# Minibinder recognition of a putative pre-16S rRNA nuclease

The target was a putative pre-16S rRNA nuclease, or possibly one domain of it, from an unclassified member of the Acidobacteriota. Its binding site combined strands and loops near the N-terminus with neighbouring helices, offering nonpolar side chains, exposed backbone and several arginines. The binder was a 63-residue design with two helices.

Target sequence: MRWLALDVGSRRVGVAVCDADERVASPLRALDYTGPEGLAGAVAALVRTWEADGIVVGVPVTRSGQGRGERRVAGLVAALRRALAIPIETADESGTTRAAEELLVAAGVPRRRWPDLVDGIAARLILERHLKTRLGSLSQR

Starting binder sequence: SEELEEELREELEQFRRFVEFFEERVKKGDPEAKENFEYGYIVLLSPIIAILARLRREREREQ

Folding the sequences together gives this model.
Amino acid sequence: MRWLALDVGSRRVGVAVCDADERVASPLRALDYTGPEGLAGAVAALVRTWEADGIVVGVPVTRSGQGRGERRVAGLVAALRRALAIPIETADESGTTRAAEELLVAAGVPRRRWPDLVDGIAARLILERHLKTRLGSLSQR
Amino acid sequence: SEELEEELREELEQFRRFVEFFEERVKKGDPEAKENFEYGYIVLLSPIIAILARLRREREREQ
């Protein structure tokens, strides 16, 4: 299946797409966060452009389960399910920003470039986790 | 180490497939394919560079 992954921030939404064979996760240009209905419309356009078969939305899980990010994602998922008939799934994005920063440190990327790259790296990580979960029975052996 | 060398081969294969994926989209006339390729290129090189840095540190310790 071709999946779109979303990393929903307060101002920006990181985007990634995979190929139909689920072999490569590619970051796309970020979207602006325009509220749940506006963003659902922009995502619907991406679904059409990239011929996506499903969407996975990252959830910034907190210890309380009541974070602003969790509520923002819940609102977006509801709007997406109203707008689209394709599968809408969620994935835990805990630690994706930290993992993106660790990659940038290990790669020696100057910090002045980080604001431009972190969204794409985080969205790709969310998508990669989702794809591994789909393959998980073979990987767990 | 053999583990790092296998990780490098896997990341290089991912990078190769990424190039093929976007090359096809460009040939189909996707107007955003060039910008998205340039963005994704930088993102996908990061893990490769990280592995190469780890391999270099291993070599220095063995000397």
């Amino acid at each position: 299946m071709r999946w779109l992954a979303l990393d929903v921030g307060s101002r920006r939404v990181g985007v990634a797409v995979c190929d139909a064979d689920e072999r490569v996760a590619s970051p796309l240009r970020a979207l602006d966060y325009t509220g749940p209905e506006g963003l659902a419309g922009a995502v619907a356009a991406l679904v059409r452009t990239w011929e996506a078969d499903g969407i996975v939305v990252g959830v910034p899980v907190t210890r309380s389960g009541q974070g602003r990010g969790e509520r923002r994602v819940a609102g977006l998922v509801a709007a997406l399910r109203r707008a689209l008939a394709i599968p809408i799934e969620t994935a835990d994005e805990s630690g994706t920003t930290r993992a993106a920063e660790e990659l940038l440190v290990a790669a020696g990327v100057p910090r002045r470039r980080w604001p431009d790259l972190v969204d794409g790296i985080a969205a790709r990580l969310i998508l990669e986790r989702h794809l591994k979960t789909r393959l998980g029975s073979l990987s767990q052996r | 180490s053999e583990e790092l060398e296998e990780e490098l081969r896997e990341e290089l294969e991912q990078f190769r497939r990424f190039v093929e994926f976007f090359e096809e989209r460009v040939k189909k006339g996707d107007p955003e394919a060039k910008e998205n390729f340039e963005y994704g290129y930088i993102v996908l090189l990061s893990p490769i560079i990280a592995i190469l840095a780890r391999l270099r540190r291993e070599r220095e310790r063995e000397q």

All structures and binding effects were computed rather than measured. Each candidate was compared with the parent sequence, meaning the best design up to that point.

## E32A + I42T

Both edits lay in the binder's second helix, where Glu32 had no steady target contact and Ile42 rested against the target's Leu117. Due to E32A + I42T, the predicted interaction was reinforced, and the candidate became the parent sequence. Thr42 kept the Leu117 contact, Ala32 grazed the target's Trp50, and binder Arg25 gained a salt bridge to target Glu51. Neither edit could be credited alone.

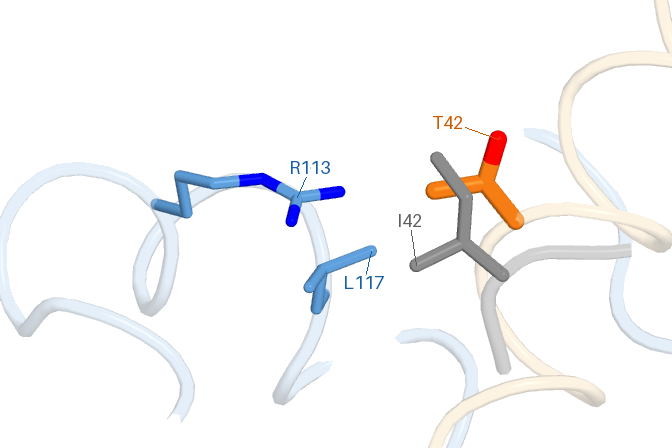
I42T beside target Arg113 and Leu117, with the old side chain in gray, the new one in orange and target residues in blue. Here and below, any dashes link polar atoms that lie close in one sampled model; only those that persist from model to model count as bonds in the text.

## E11T + G40Y

Glu11, in the first helix, formed a salt bridge with the target's Arg124, while Gly40, in the second, lightly brushed its Pro27. Variant E11T + G40Y was predicted to be strongly affinity-lowering and was discarded. No reliable bound structure emerged. A tyrosine may have been too bulky for the space beside Pro27, although the loss of the salt bridge could also have mattered.

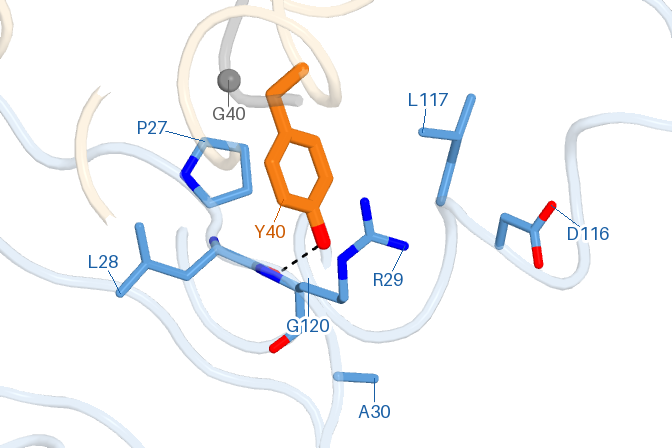
G40Y near target Pro27, Leu28, Arg29 and Leu117.

## R17N + A32I

Arg17, in the first helix, lay against the target's Val24 and like-charged Arg23; Ala32 grazed its Trp50. R17N + A32I was likely neutral for binding relative to the parent sequence, which was kept. Asn17 hydrogen-bonded to Arg23 and still met Val24, Ile32 reached target Thr49, and binder Glu20 paired with Arg23. These additions brought no net predicted benefit.

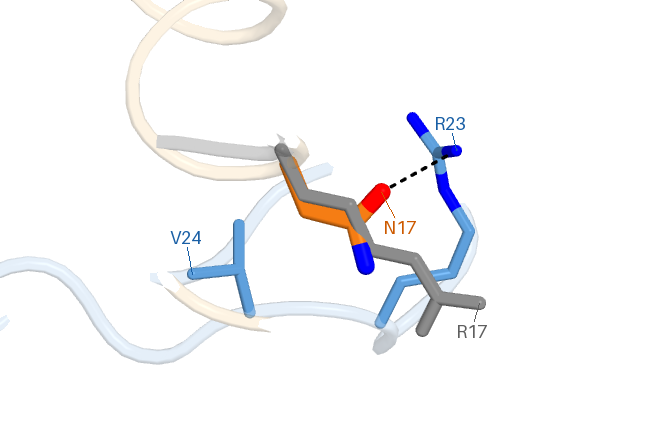
R17N beside target Arg23 and Val24.

## N36D

The binder's Asn36, in the second helix, touched target Leu28 and Trp50 and hydrogen-bonded to the backbone of Arg29. If N36D were made, binding would probably be compromised, so the edit was dropped. The candidate could not be placed reliably. Aspartate has nearly the shape of asparagine, which suggested that the site needed the amide's hydrogen-bond donor or disfavored a charge beside nonpolar residues.

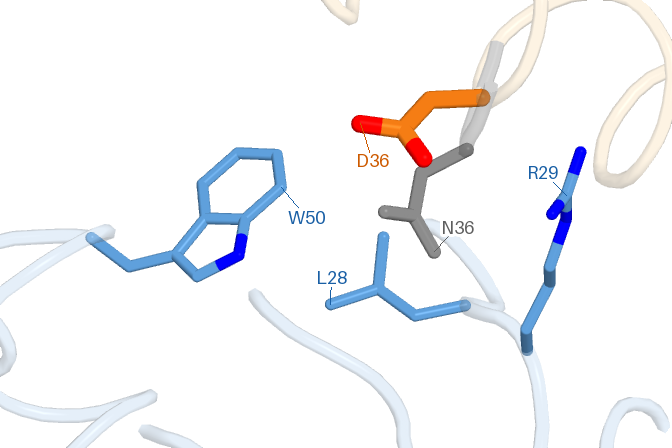
N36D among target Leu28, Arg29 and Trp50.

## Y39T + L44V

In the second helix, Tyr39 spanned the target's Pro27, Leu28, Arg29, Asp116 and Gly120, hydrogen-bonding to the backbone of the last two. Binder Leu44 met target Pro27 and Arg124. The prediction for Y39T + L44V was a worse binder, and it was set aside. Its placement was uncertain. Both edits shortened contacting side chains, and threonine probably could not match the tyrosine's reach.

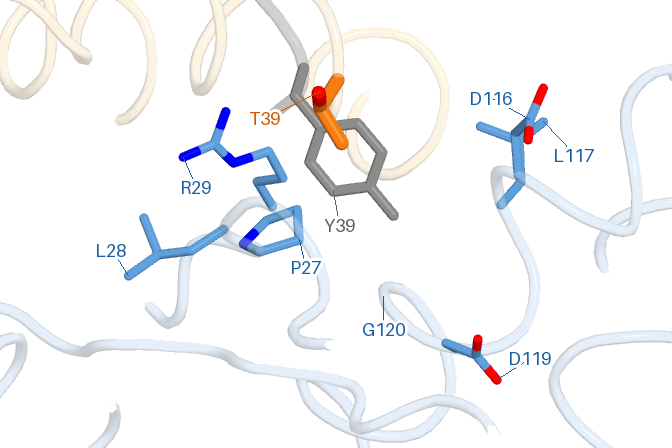
Y39T near target Pro27, Leu28, Arg29, Asp116 and Gly120.

## F22L + E35D

Phe22, in the first helix, leaned on the target's Trp50, and Glu35, in the second, formed a salt bridge with its Arg29. On computed evidence, F22L + E35D seemed to hurt binding and was not retained. No dependable arrangement was found. Although both edits were conservative, either the missing aromatic ring or the shorter acid could have loosened the fit.

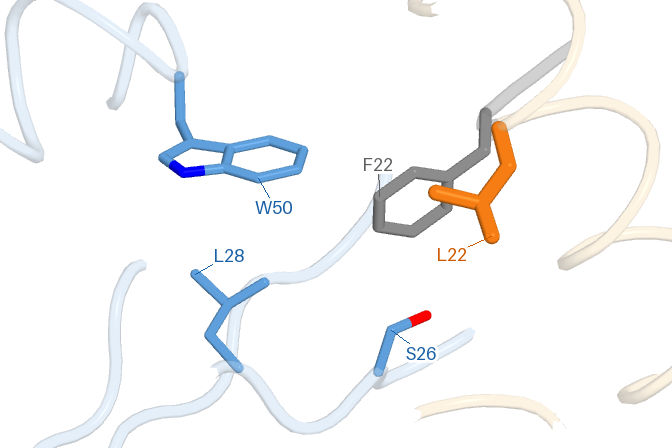
F22L near target Ser26, Leu28 and Trp50.

## E11Y + N36S

These edits replaced the binder's Glu11, paired with target Arg124, and Asn36, bonded to the backbone of target Arg29. Due to E11Y + N36S, the predicted interaction was undermined, and the parent sequence stood. The binding geometry was unresolved. The result agreed with a preference for asparagine at position 36, but the simultaneous removal of Glu11 left the cause open.

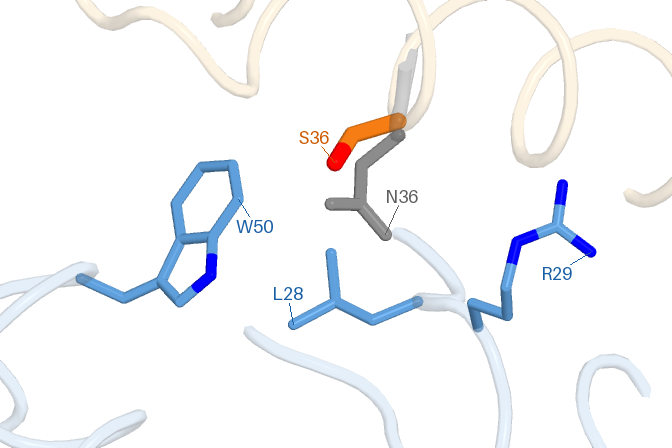
N36S among target Leu28, Arg29 and Trp50.

## E35D + A50S

Binder Glu35 paired with target Arg29, while Ala50, farther along the second helix, sat against the target's Ala106 and Ala107. Variant E35D + A50S was predicted to be affinity-lowering and was rejected. It yielded no trustworthy complex. A hydroxyl may have suited the alanine patch poorly, but E35D, shared with an earlier unfavorable pair, was also a plausible cause.

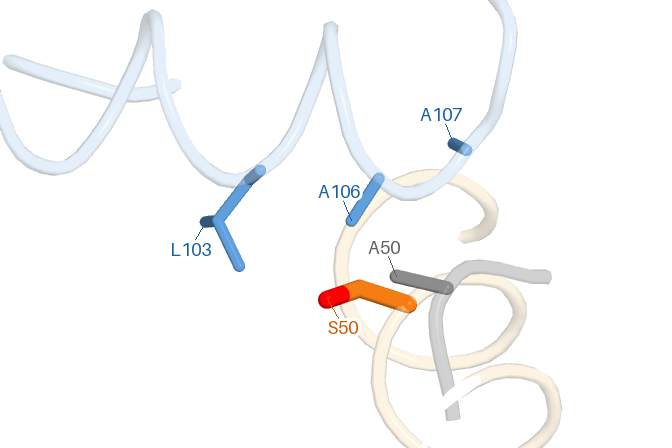
A50S facing target Leu103, Ala106 and Ala107.

## R17L

The binder's Arg17 still held its positive charge close to target Arg23 while touching Val24. R17L was likely beneficial for binding relative to the parent sequence, and it was carried forward. Leu17 kept both contacts without the repulsion. Since uncharged asparagine had brought no gain alongside A32I, leucine's nonpolar surface probably mattered too, suiting the valine and the arginine's aliphatic stem.

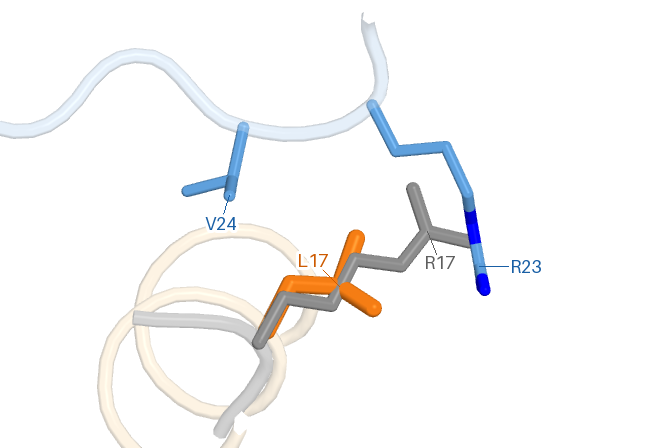
R17L beside target Arg23 and Val24.

## S46I

Ser46, in the second helix, only skimmed a hydrophobic patch formed by the target's Leu103, Leu104, Ala107, Val109 and Ile121. If S46I were made, binding would probably be greatly improved, and the edit entered the parent sequence. Ile46 nestled against target Leu103, Leu104, Leu117 and Ile121, apparently filling space that serine had left empty. The predicted gain came even though binder Glu35 traded its Arg29 salt bridge for a backbone hydrogen bond and Asn36 lost contact with target Trp50.

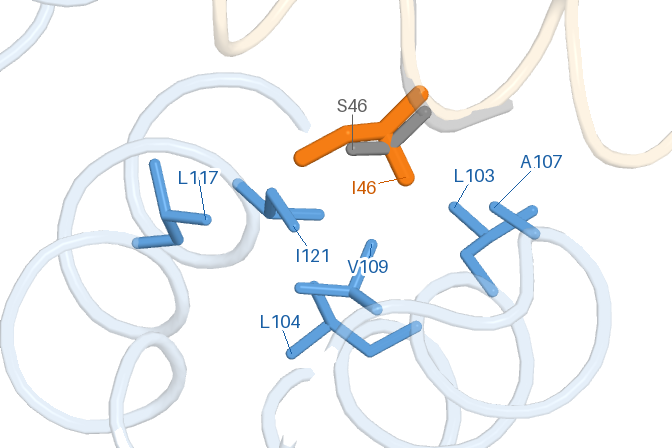
S46I among target Leu103, Leu104, Leu117 and Ile121.

## D30S + G40T

Asp30, in the binder's connecting loop, had no steady target contact, and Gly40 just reached target Pro27. The prediction for D30S + G40T was a better binder, and both edits were adopted. Ser30 made no lasting contact, whereas Thr40 met target Ser26 and Pro27 and hydrogen-bonded to the latter's backbone. Binder Phe18 left Ser26, and Glu35 lost its backbone bond. Threonine plausibly fitted a gap too tight for tyrosine, though its effect was not isolated.

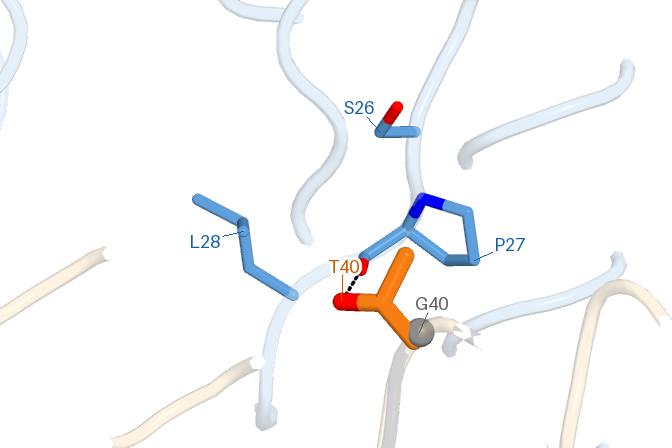
G40T beside target Ser26, Pro27 and Leu28.

## Q14R + F22S

In the first helix, Gln14 hydrogen-bonded to the backbone of target Arg23 and touched Val24, while Phe22 covered target Ser26 and Trp50. On computed evidence, Q14R + F22S seemed to hurt binding severely and was discarded. Arg14 paired with target Glu128 but approached like-charged Arg124. Ser22 made no steady contact, and binder Phe21 withdrew from target Val17 and Cys18. The new salt bridge apparently could not replace the backbone bond and aromatic packing.

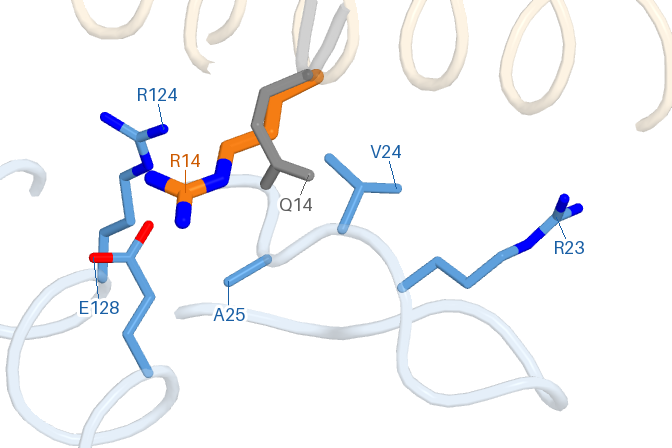
Q14R near target Arg23, Val24, Arg124 and Glu128.

## F21V

Phe21, in the first helix, contacted the target's Val17, Cys18, Asp19, Val24 and Trp50. Under F21V, the predicted interaction was essentially undisturbed, and the parent sequence was kept. Val21 retained only Asp19, while binder Arg25 moved its hydrogen bond from the backbone of target Thr49 to that of Trp50. The contacts did not explain why losing so much packing cost so little.

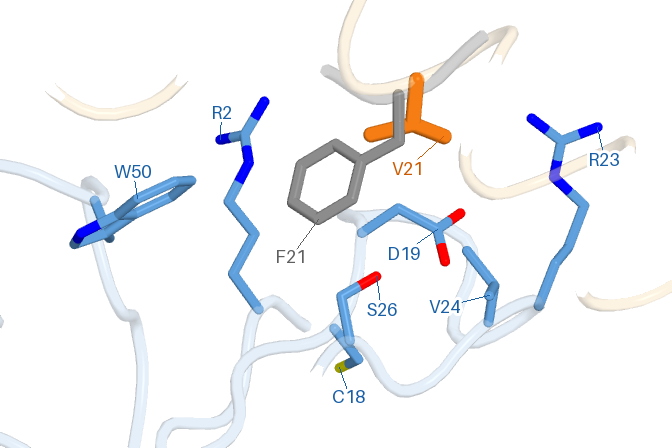
F21V near target Cys18, Asp19, Val24 and Trp50.

## Y39E + R54F

Binder Tyr39 bridged the target's Pro27 and Gly120 regions, while Arg54, late in the second helix, grazed target Ala106. Variant Y39E + R54F was predicted to be affinity-lowering and was dropped. Glu39 formed a salt bridge with target Arg29, Phe54 lay against Ala106, and binder Glu35 regained its backbone bond. These gains probably failed to offset the tyrosine's broad packing and hydrogen bonds.

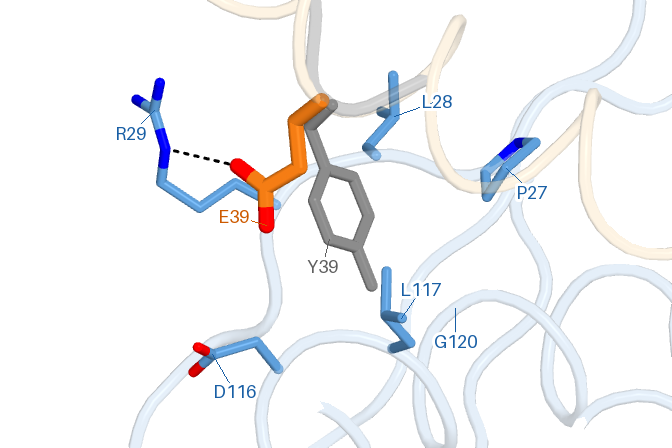
Y39E near target Pro27, Arg29, Asp116 and Gly120.

## Q14E + I46D

Binder Gln14 bonded to the backbone of target Arg23, and Ile46 occupied the hydrophobic patch around target Leu103 and Ile121. Q14E + I46D was likely highly detrimental to binding relative to the parent sequence and was rejected. No credible bound arrangement remained. Burying a carboxylate among aliphatic side chains is costly, although removing the donor amide of Gln14 may have contributed.

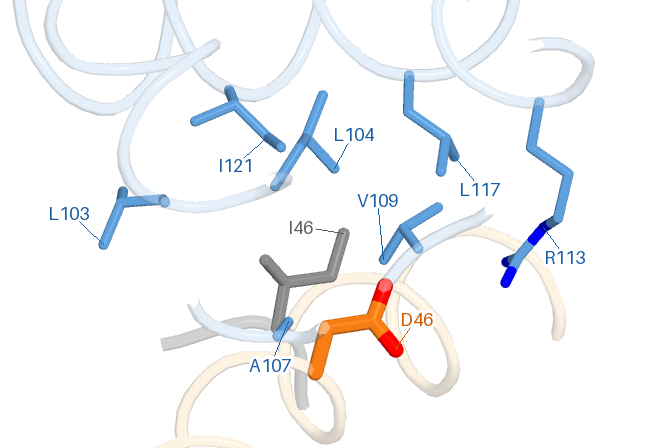
I46D among target Leu103, Leu104, Leu117 and Ile121.

## R54V

The binder's Arg54 made only glancing contact with target Ala106. If R54V were made, binding would probably be untouched, so the parent sequence stood. Val54 had no steady target contact. The position appeared peripheral, which pointed toward Y39E as the source of the earlier loss, although valine was an imperfect guide to phenylalanine.

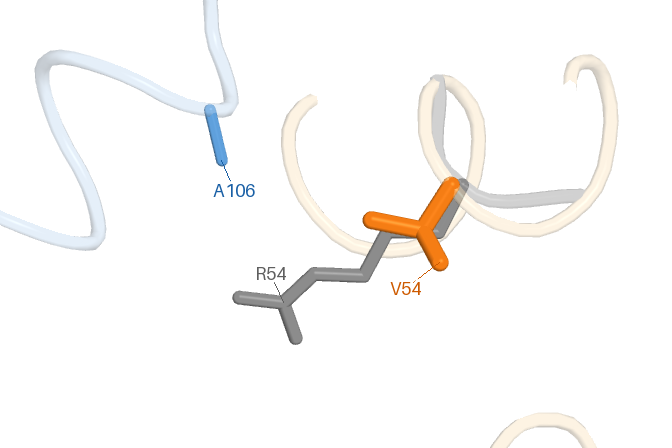
R54V near target Ala106.

## R16Y

Arg16, in the binder's first helix, placed its charge near the target's Arg23. The prediction for R16Y was no appreciable change in binding, and it was not adopted. Tyr16 found no lasting partner. The repulsion was presumably weak, and removing it supplied no new packing.

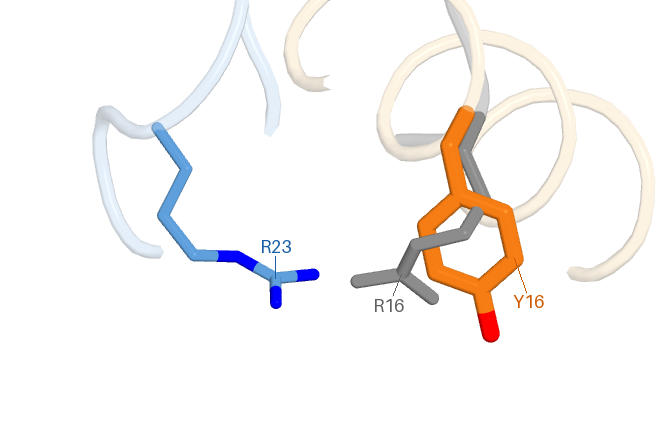
R16Y near target Arg23.

## R25I

Arg25, in the first helix, paired with target Glu51, bonded to the backbone of Thr49 and leaned on Trp50, but sat near like-charged Arg2. On computed evidence, R25I seemed binding-neutral and was not retained. Ile25 only brushed Arg2 and Trp50. Binder Glu20 paired with target Arg23, Glu35 bonded to the backbone of Arg29, and binder Lys28 approached Arg2. Gains and losses may have cancelled.

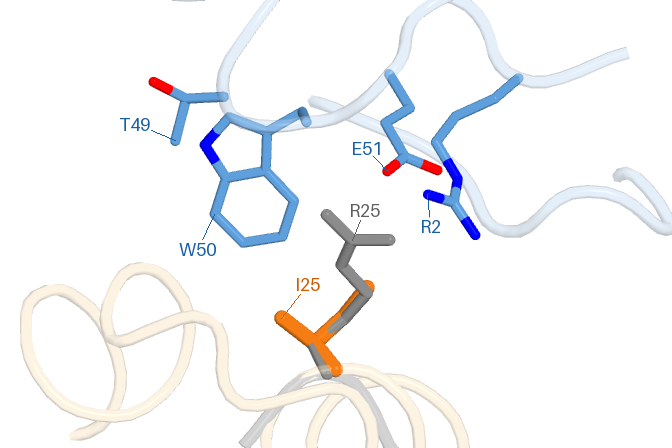
R25I near target Arg2, Thr49, Trp50 and Glu51.

## The resulting design

The best design carried R17L + D30S + E32A + G40T + I42T + S46I. It was predicted to bind far better than the starting sequence, with a confidently modelled interface.

Final binder sequence: SEELEEELREELEQFRLFVEFFEERVKKGSPAAKENFEYTYTVLLIPIIAILARLRREREREQ

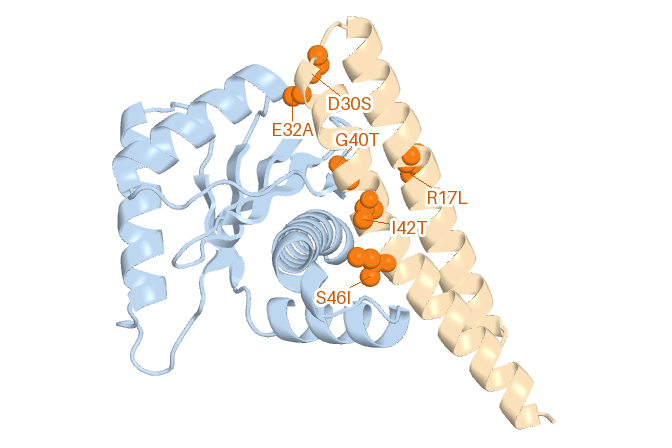
The final complex, with the target in pale blue, the binder in pale orange and side chains that differ from the start as orange spheres.

## What the predictions favored

The clearest preferences were for isoleucine at binder position 46, filling the target's Leu103, Leu104, Leu117 and Ile121 patch, and leucine at 17, against its Arg23 and Val24. Asparagine was preferred at 36, where it bonded to the backbone of target Arg29.

Paired edits gave less certain support to tyrosine at binder position 39 and compact threonine at 40, both combining packing with bonds to target backbone. They also argued for keeping Gln14, aromatic Phe22 and acidic Glu11, and more tentatively Glu35, Leu44 and Ala50. Binder positions 16, 21, 25 and 54 tolerated the single substitutions tried.

The predictions discouraged aspartate at 36 and, with the same caution about pairs, an acid at 46, bulk at 40 and smaller residues at 22 or 39. Overall, they favored well-fitted nonpolar side chains and hydrogen bonds to the target's backbone over new salt bridges gained at their expense.